Designing a minibinder for the sulfurtransferase GlpE

The site on GlpE, a bacterial thiosulfate sulfurtransferase, poses a problem of mixed chemistry. Aliphatic and aromatic side chains on its helices lie close to amides and acids, so a binder has to cover nonpolar surface while accommodating polar groups that give up their water.

The target sequence is: MSTFKHLSVDQAQQLLQDDNCQIVDIRDQQSYSLNHIEGATHLHNENVAGFVDAADKNAPLIVYCYHGNSSQGAAQYFANQGFAEVYSMDGGFEQWRQLYPSVSDN

The starting binder, 69 residues long, is: ENKFEFDENMSLEEVYERIEKVAKGKLRDFYLGMFKVAVENNGVTSARDLYDFLGSDFFERLKELEEKQ

A model of the two together, with the target as the first chain:
């Protein structure tokens, strides 16, 4: 049975240096637009299925939310969909933004 | 009155059933994944615990799904 792994903010920063690593933000649209991790795809009700259908399931996937709680279940969902290497980022975006840069849609 | 609203007096079974009502397919499985990890792995035993663990955004997104139907 596939399962997700926990990942610290520092480990996520290191893993994201790999061009192959995928990252998704499951926070609300306004929070994502205001500030998010560079390269993160915003997942929302209309694109979850499309993301699963299109993504490279052999590439690493990092899932994050506000604090690292809901991203655990989302990460387990992706593991169940056949993603081979899925992480939930502990501390979420709130911890990331204290340590590392982020970007805005505007 | 007719919208999905969080009520801390709901049972976890009632929350599960409401998720199944408002979300379908892969999206249902996505939201149920968050519910199941909270309950099975993180000690959530009530709707209040679930709200505290997953946050209001979880419930607001489910409400948006219901409103679009």
């Amino acid at each position: 049975m596939s399962t997700f792994k926990h990942l610290s903010v520092d480990q996520a920063q290191q893993l994201l240096q790999d061009d192959n690593c995928q990252i998704v933000d499951i926070r609300d649209q306004q929070s994502y637009s205001l500030n998010h991790i560079e390269g993160a795809t915003h997942l929302h009700n209309e694109n979850v299925a499309g993301f699963v259908d299109a993504a490279d399931k052999n590439a690493p996937l990092i899932v994050y939310c506000y604090h690292g709680n809901s991203s655990q279940g989302a990460a387990q969902y992706f593991a169940n969909q056949g993603f081979a290497e899925v992480y939930s980022m502990d501390g979420g975006f709130e911890q990331w933004r204290q340590l590392y840069p982020s970007v805005s849609d505007n | 009155e007719n919208k999905f609203e969080f009520d801390e007096n709901m049972s976890l079974e009632e929350v599960y059933e409401r998720i199944e009502k408002v979300a379908k397919g892969k999206l249902r499985d996505f939201y149920l994944g968050m519910f199941k990890v909270a309950v099975e792995n993180n000690g959530v035993t009530s709707a209040r615990d679930l709200y505290d663990f997953l946050g209001s955004d979880f419930f607001e997104r489910l409400k948006e799904l219901e409103e679009k139907q």

All structures and binding changes here are computed, and none is measured in the lab. At the start, the binder's second helix lies across the target's V48, A74 and Y77, while its third and fourth reach the region around N69 and N45. Each design adds substitutions to the reference, meaning the best binder so far, and is compared with it.

Q: What does N42S do to predicted affinity for the target?

A: Reduces it. The binder's loop residue N42 only grazes the target's Q72, as does serine. Elsewhere, binder K26 loses touch with target V52, which may reflect a shift in the fit. The local contacts do not explain the decline.

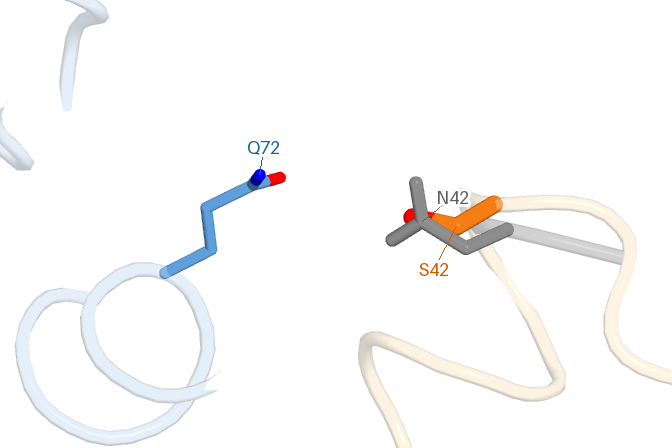
N42S beside target Q72, with the old side chain gray, the new one orange and target residues blue. Throughout, dashed lines are the polar contacts of just the one model drawn; a bond that most other predictions lack is treated as absent in the text.

Q: For R61S, in which direction does predicted binding move?

A: Hardly at all, so the reference stays. In the binder's fourth helix, arginine hydrogen-bonds to the backbone of target I26 and R27. Serine gives that up but keeps the main-chain bond to target N45, and binder M34 gains contact with target A74. The long side chain seems dispensable.

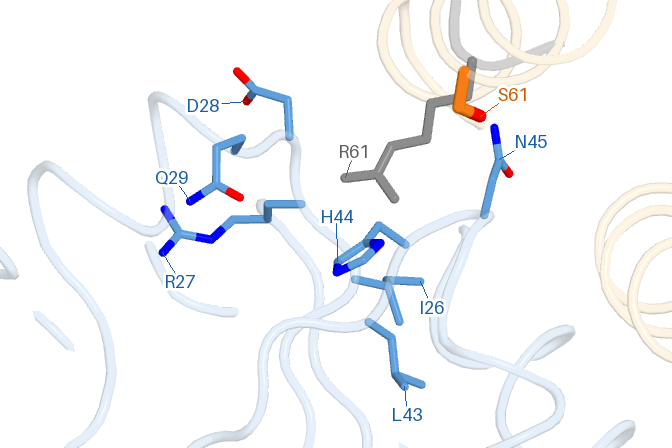
R61S with target I26, R27, D28 and N45.

Q: With K3E+D29E+R61E, would the modelled complex be more or less stable?

A: Much less stable, with no reliable placement of the binder. In the reference, binder K3 has no steady target contact, D29 rests against target Y77, and R61 lies near target D28. Added negative charge may be unwelcome near that acid, but the substitutions cannot be judged separately.

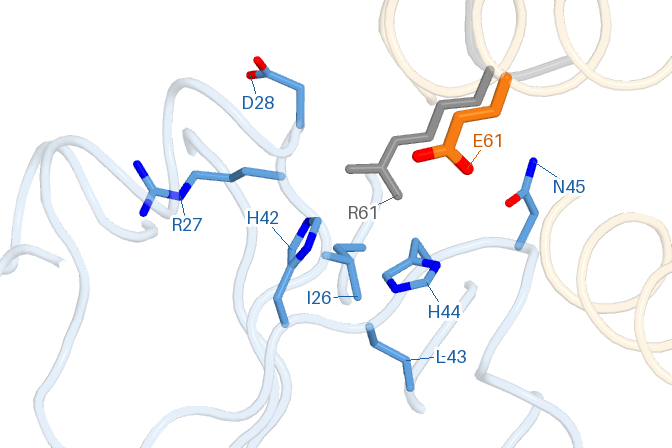
R61E with target I26, R27, D28 and N45.

Q: What does L27E do to the predicted strength of the complex?

A: Weakens it greatly, leaving the binding arrangement uncertain. Leucine, in the binder's second helix, nestles against target N45 and V48. Glutamate probably suits this spot poorly because it puts a charge beside a nonpolar valine and near the acidic E46.

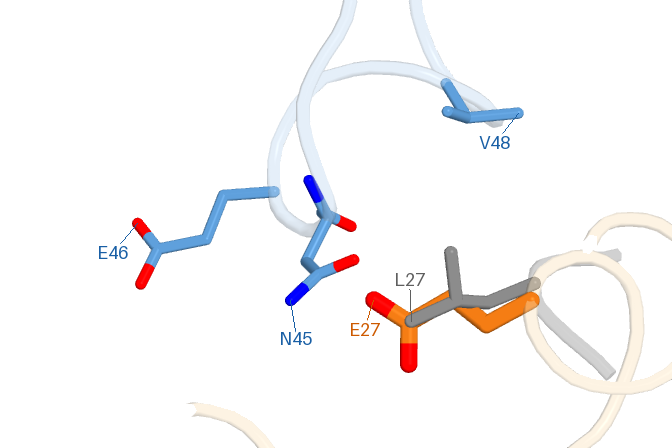
L27E with target N45, E46 and V48.

Q: How does K24E+L27N+D57S affect predicted affinity?

A: It reduces it. Binder position 24 makes no steady contact either way. Asparagine at 27 hydrogen-bonds to the backbone of target N45 but leaves V48, and serine at 57 withdraws from target D28 and Y66. Binder F30 trades target V48 and F78 for L43. Poorer nonpolar packing is a plausible cause, though no substitution is isolated.

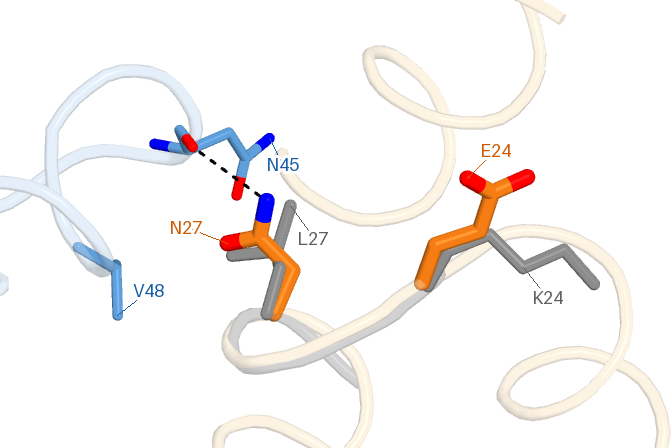
L27N and K24E, with target N45 and V48.

Q: Which way does computed binding go with Y31F+L54Q+L65H?

A: Sharply downward, and no dependable pose emerges. Phenylalanine lacks the hydroxyl with which binder Y31 can hydrogen-bond to target N45. The leucines at 54 and 65, which touch target S70 and N45 respectively, both become polar. Any of these could contribute.

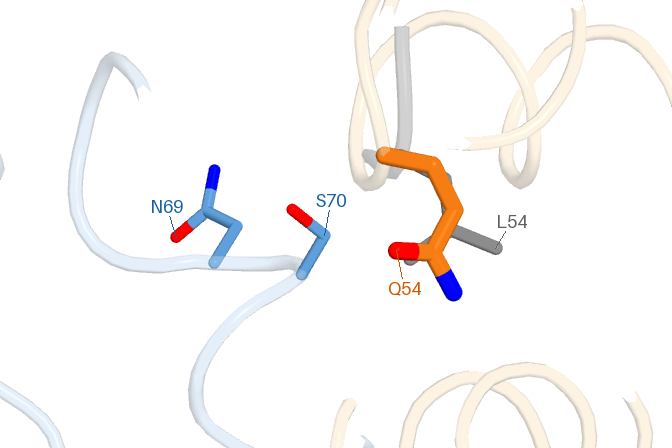
L54Q with target N69 and S70.

Q: If F30H went into the binder, would the predicted complex gain or lose stability?

A: It would lose a great deal, and the binder cannot be docked with confidence. F30, in the second helix, sits among target V48, A74, Y77 and F78. Histidine is also a flat ring, but its nitrogens need hydrogen-bond partners that this greasy pocket probably cannot supply.

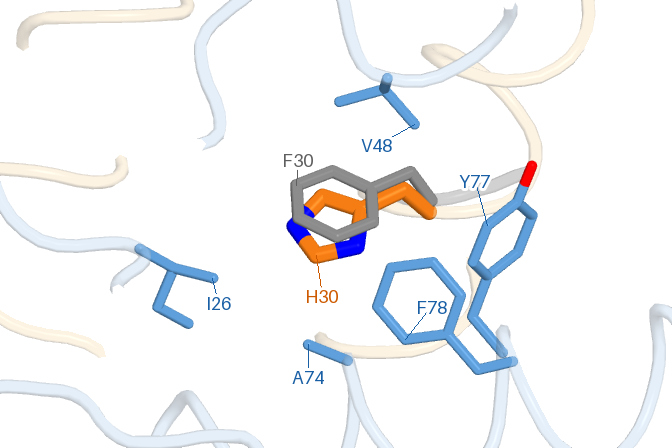
F30H laid onto the reference's pose, with target V48, A74, Y77 and F78.

Q: What is L27F+V37A+L54Y expected to do to the strength of the complex?

A: Weaken it severely, with no trustworthy pose. Bulky rings replace the binder leucines that meet target N45 and V48 (position 27) and S70 (position 54). Alanine shortens the side chain facing target Q72 and G73. Crowding, a gap or both could be responsible.

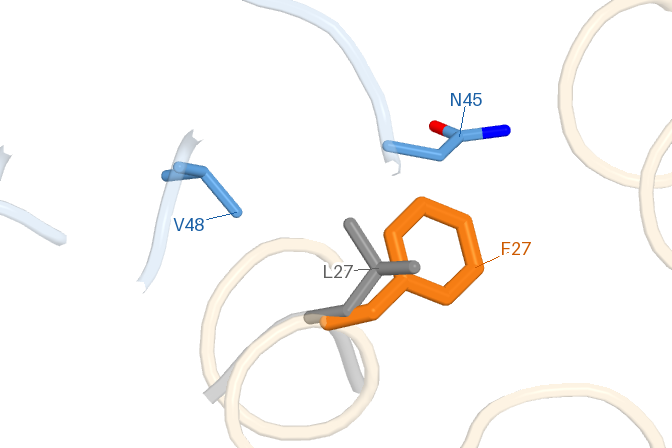
L27F with target N45 and V48.

Q: What does K68L do to modelled affinity?

A: Leaves it about the same, and the substitution is not kept. Lysine near the binder's C-terminus forms a salt bridge with target E46, which leucine merely brushes. The bridge seems to add little, as is common for charge pairs exposed to water.

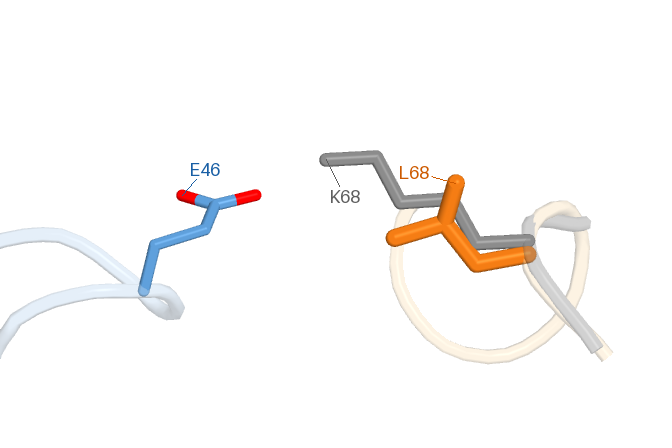
K68L with target E46.

Q: For F30V, what is the direction of any predicted change in binding?

A: Steeply downward, and the binder's position becomes unclear. Valine is nonpolar, but it is probably too short to fill the space that phenylalanine occupies among target V48, A74, Y77 and F78. Its branching near the backbone also suits a helix less well.

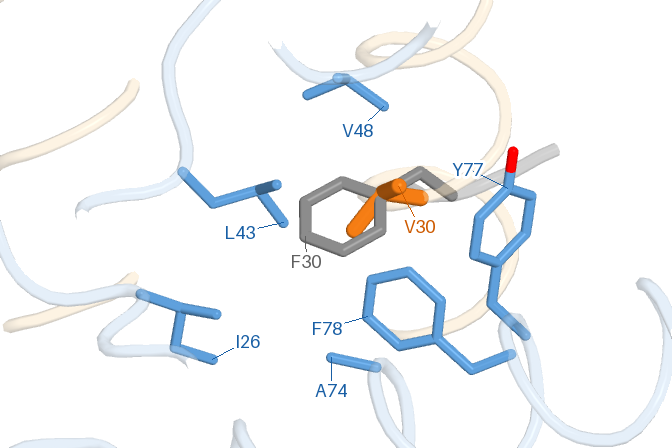
F30V with target V48, A74, Y77 and F78.

Q: Would L27F+L54R+L65M make the computed complex more or less stable?

A: Far less stable, with no credible docking. The replaced binder leucines meet target N45 and V48, S70, and N45 respectively. Both designs containing L27F fare badly, but both also alter L54, so the ring at 27 cannot be singled out.

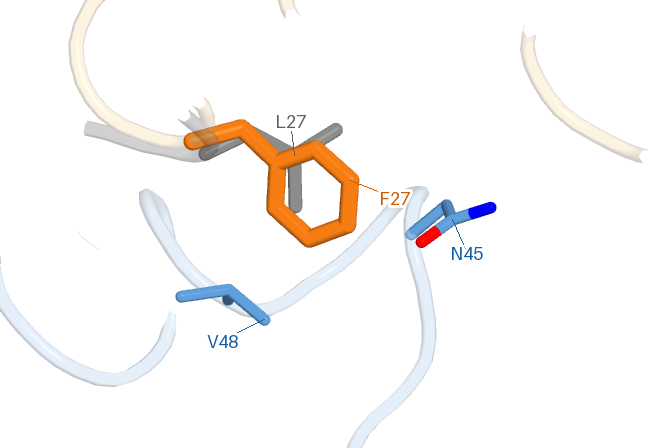
L27F laid onto the reference's pose, with target N45 and V48.

Q: What does F30L do to the modelled strength of the complex?

A: Nothing notable, so the reference keeps phenylalanine. Leucine still reaches target V48, A74 and Y77, missing only F78. Set beside histidine and valine, this suggests that the pocket needs a nonpolar side chain of sufficient length, which need not be aromatic.

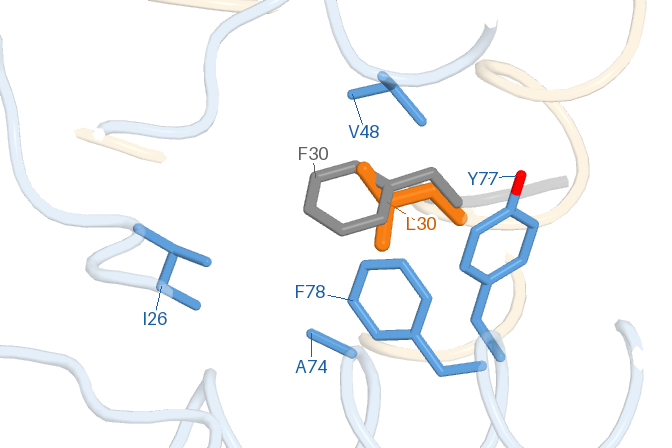
F30L with target V48, A74, Y77 and F78.

Q: What happens to predicted affinity with M34L+D57E+E64P?

A: It falls a long way, and the pose is unresolved. Binder M34 lies over target S70 and G73, where branched leucine may fit differently. Glutamate at 57 keeps an acid near target D28. E64 scarcely meets target N45, but proline there could disrupt the fourth helix. Their separate effects are unknown.

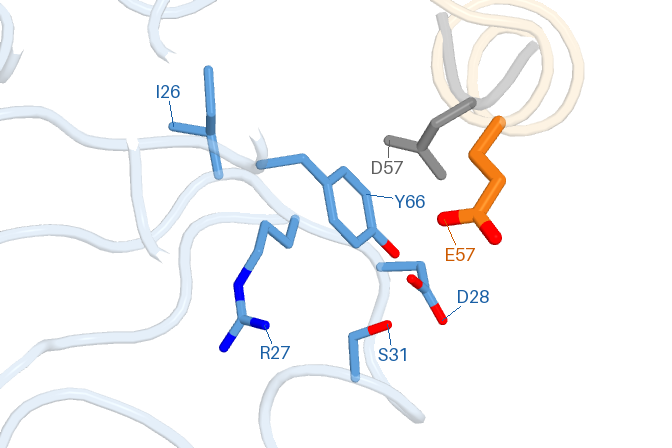
D57E laid onto the reference's pose, with target R27, D28 and Y66.

Q: In which direction does F30M+F53N+L54I move predicted binding?

A: Far downward. Methionine keeps the same target contacts as leucine does at 30, and asparagine at 53 preserves the packing and main-chain bond with target N69. Isoleucine at 54 slips back from target S70, while binder M34 gains target A74. These modest changes do not account for so large a drop.

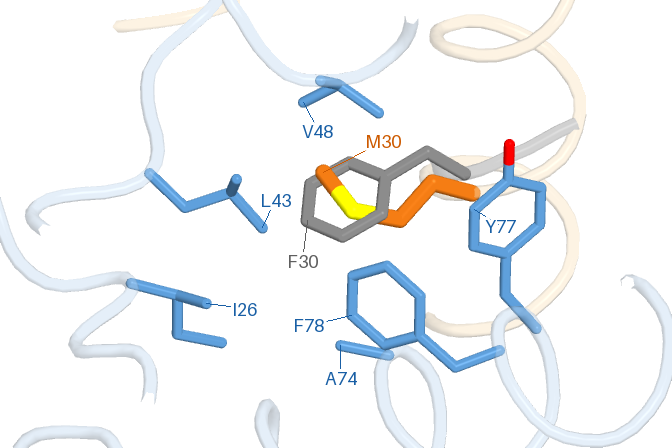
F30M with target V48, A74, Y77 and F78.

Q: With G33S in the binder, would the modelled complex be more or less stable?

A: Much more stable, and this design becomes the reference. Glycine in the second helix only skims target G73. Serine hydrogen-bonds to the target backbone at G73 and Y77 and leans against Y77, while binder N42 gains a hydrogen bond to target Q72. The small hydroxyl side chain apparently fills a gap and finds polar partners there. Replacing glycine may also steady the helix.

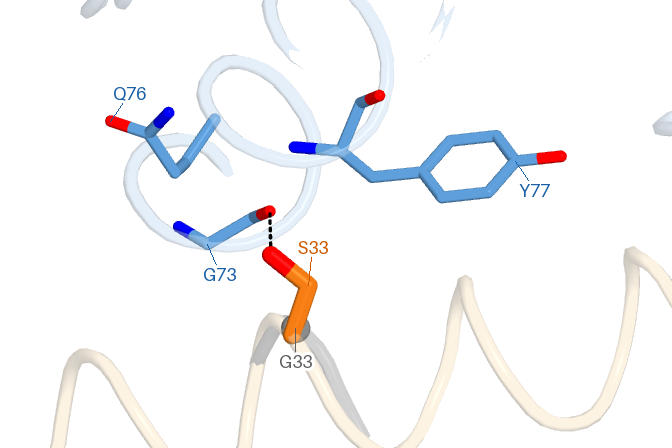
G33S with target G73, Q76 and Y77.

Q: What does F53H+D57S+R61S do to the predicted strength of the complex?

A: Strengthens it, and all three join G33S in the reference. Histidine keeps phenylalanine's contacts with target N69. Serine at 57 removes an acid from beside target D28 and only grazes Y66. Serine at 61 lets go of target I26 and R27 but retains the main-chain bond to N45. Relief of charge repulsion is a reasonable explanation, though D57S is never tested alone and also appears in a weaker design.

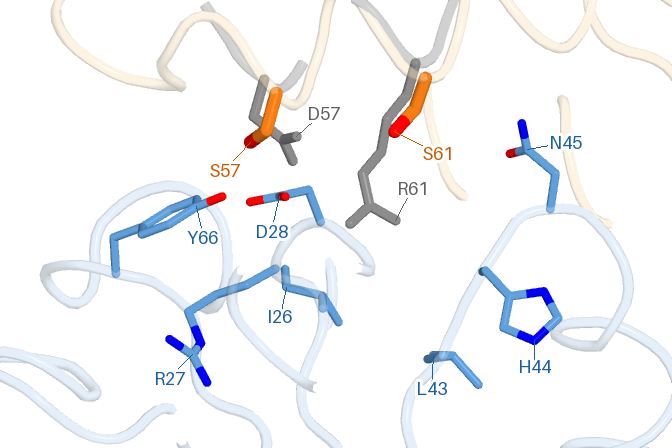
R61S and D57S with target I26, R27, D28, N45 and Y66.

Q: What does D29E+S61E+L65E do to computed affinity?

A: Reduces it. Glutamate at 29 adds a hydrogen bond to target Q81, and position 61 keeps its main-chain bond to N45. Glutamate at 65 swaps packing against N45 for a hydrogen bond but sits close to the target's acidic E46. Binder L27 also loses target V48. Repulsion and lost packing may outweigh the new bonds.

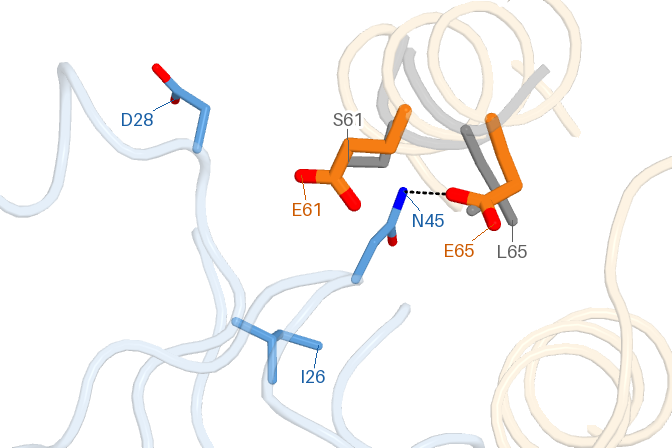
S61E and L65E with target I26, D28 and N45.

Q: For K26S+L27R+L54I, which way does predicted binding shift?

A: Strongly downward. Binder K26 lies along target A49 and V52 and pairs with D53, whereas serine makes only glancing contacts. Arginine at 27 gains a salt bridge to target E46 but abandons V48, and isoleucine at 54 still meets S70. Binder F30 loses target V48 too, and M34 loses A74. The new charge pair seems insufficient to offset the losses.

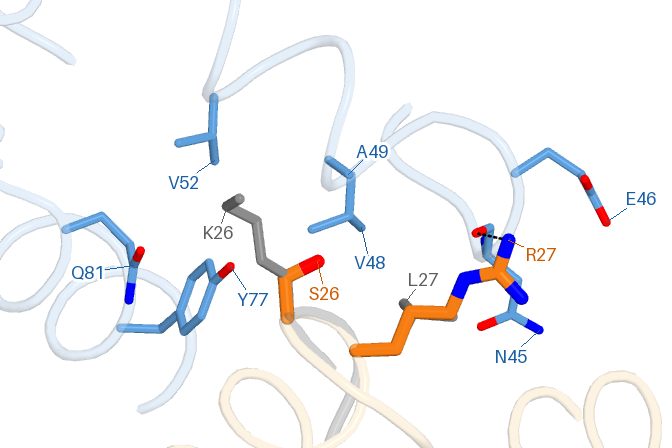
K26S and L27R with target E46, V48, A49 and V52.

Q: If L27G went into the binder, would the predicted complex be more or less stable?

A: Much less stable. Glycine loses leucine's hold on target N45 and V48. Binder Y31 also loses its hydrogen bond to N45, and M34 parts from target S70 and A74. Leucine therefore seems to help seat the whole second helix, which glycine may also make more flexible.

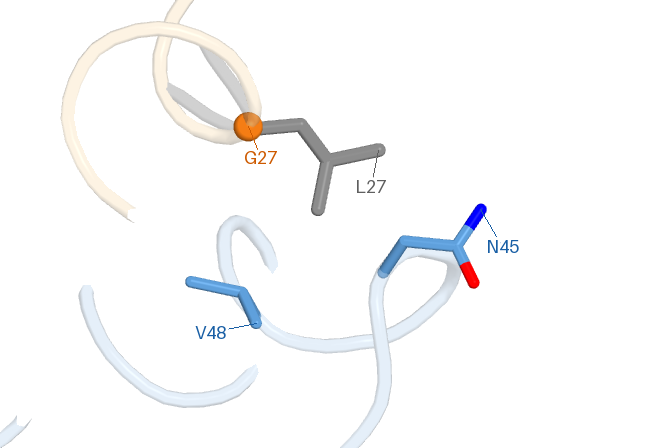
L27G with target N45 and V48.

The best design overall carries G33S+F53H+D57S+R61S. It has a confidently modelled interface and is predicted to bind far better than the starting binder.

Its sequence is: ENKFEFDENMSLEEVYERIEKVAKGKLRDFYLSMFKVAVENNGVTSARDLYDHLGSSFFESLKELEEKQ

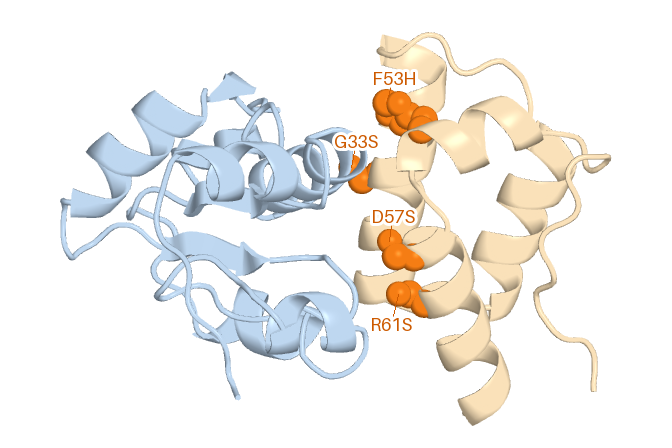
The final complex, with the target pale blue, the binder pale orange and side chains that differ from the start as orange spheres.

The predictions favor an interface carried by the binder's second helix. Position 27 does best with leucine against target N45 and V48. Position 30 needs a sizeable nonpolar group, phenylalanine or leucine, among target V48, A74 and Y77. Position 33 benefits from a small serine that bonds to the target backbone at G73 and Y77, the clearest gain from a single substitution.

Around this core, the predictions favor keeping binder N42 near target Q72. Binder K26, Y31, M34, V37, L54 and L65 also seem worth retaining, although they change only in combinations. Histidine at 53 with serines at 57 and 61 is favored as a set, while the arginine at 61 and the salt bridge from 68 appear optional.

The predictions argue against glutamate or glycine at 27, against histidine or valine at 30 and, more tentatively, against acids near target D28 and E46. They also discourage trading nonpolar cover of target V48 for a new hydrogen bond or salt bridge.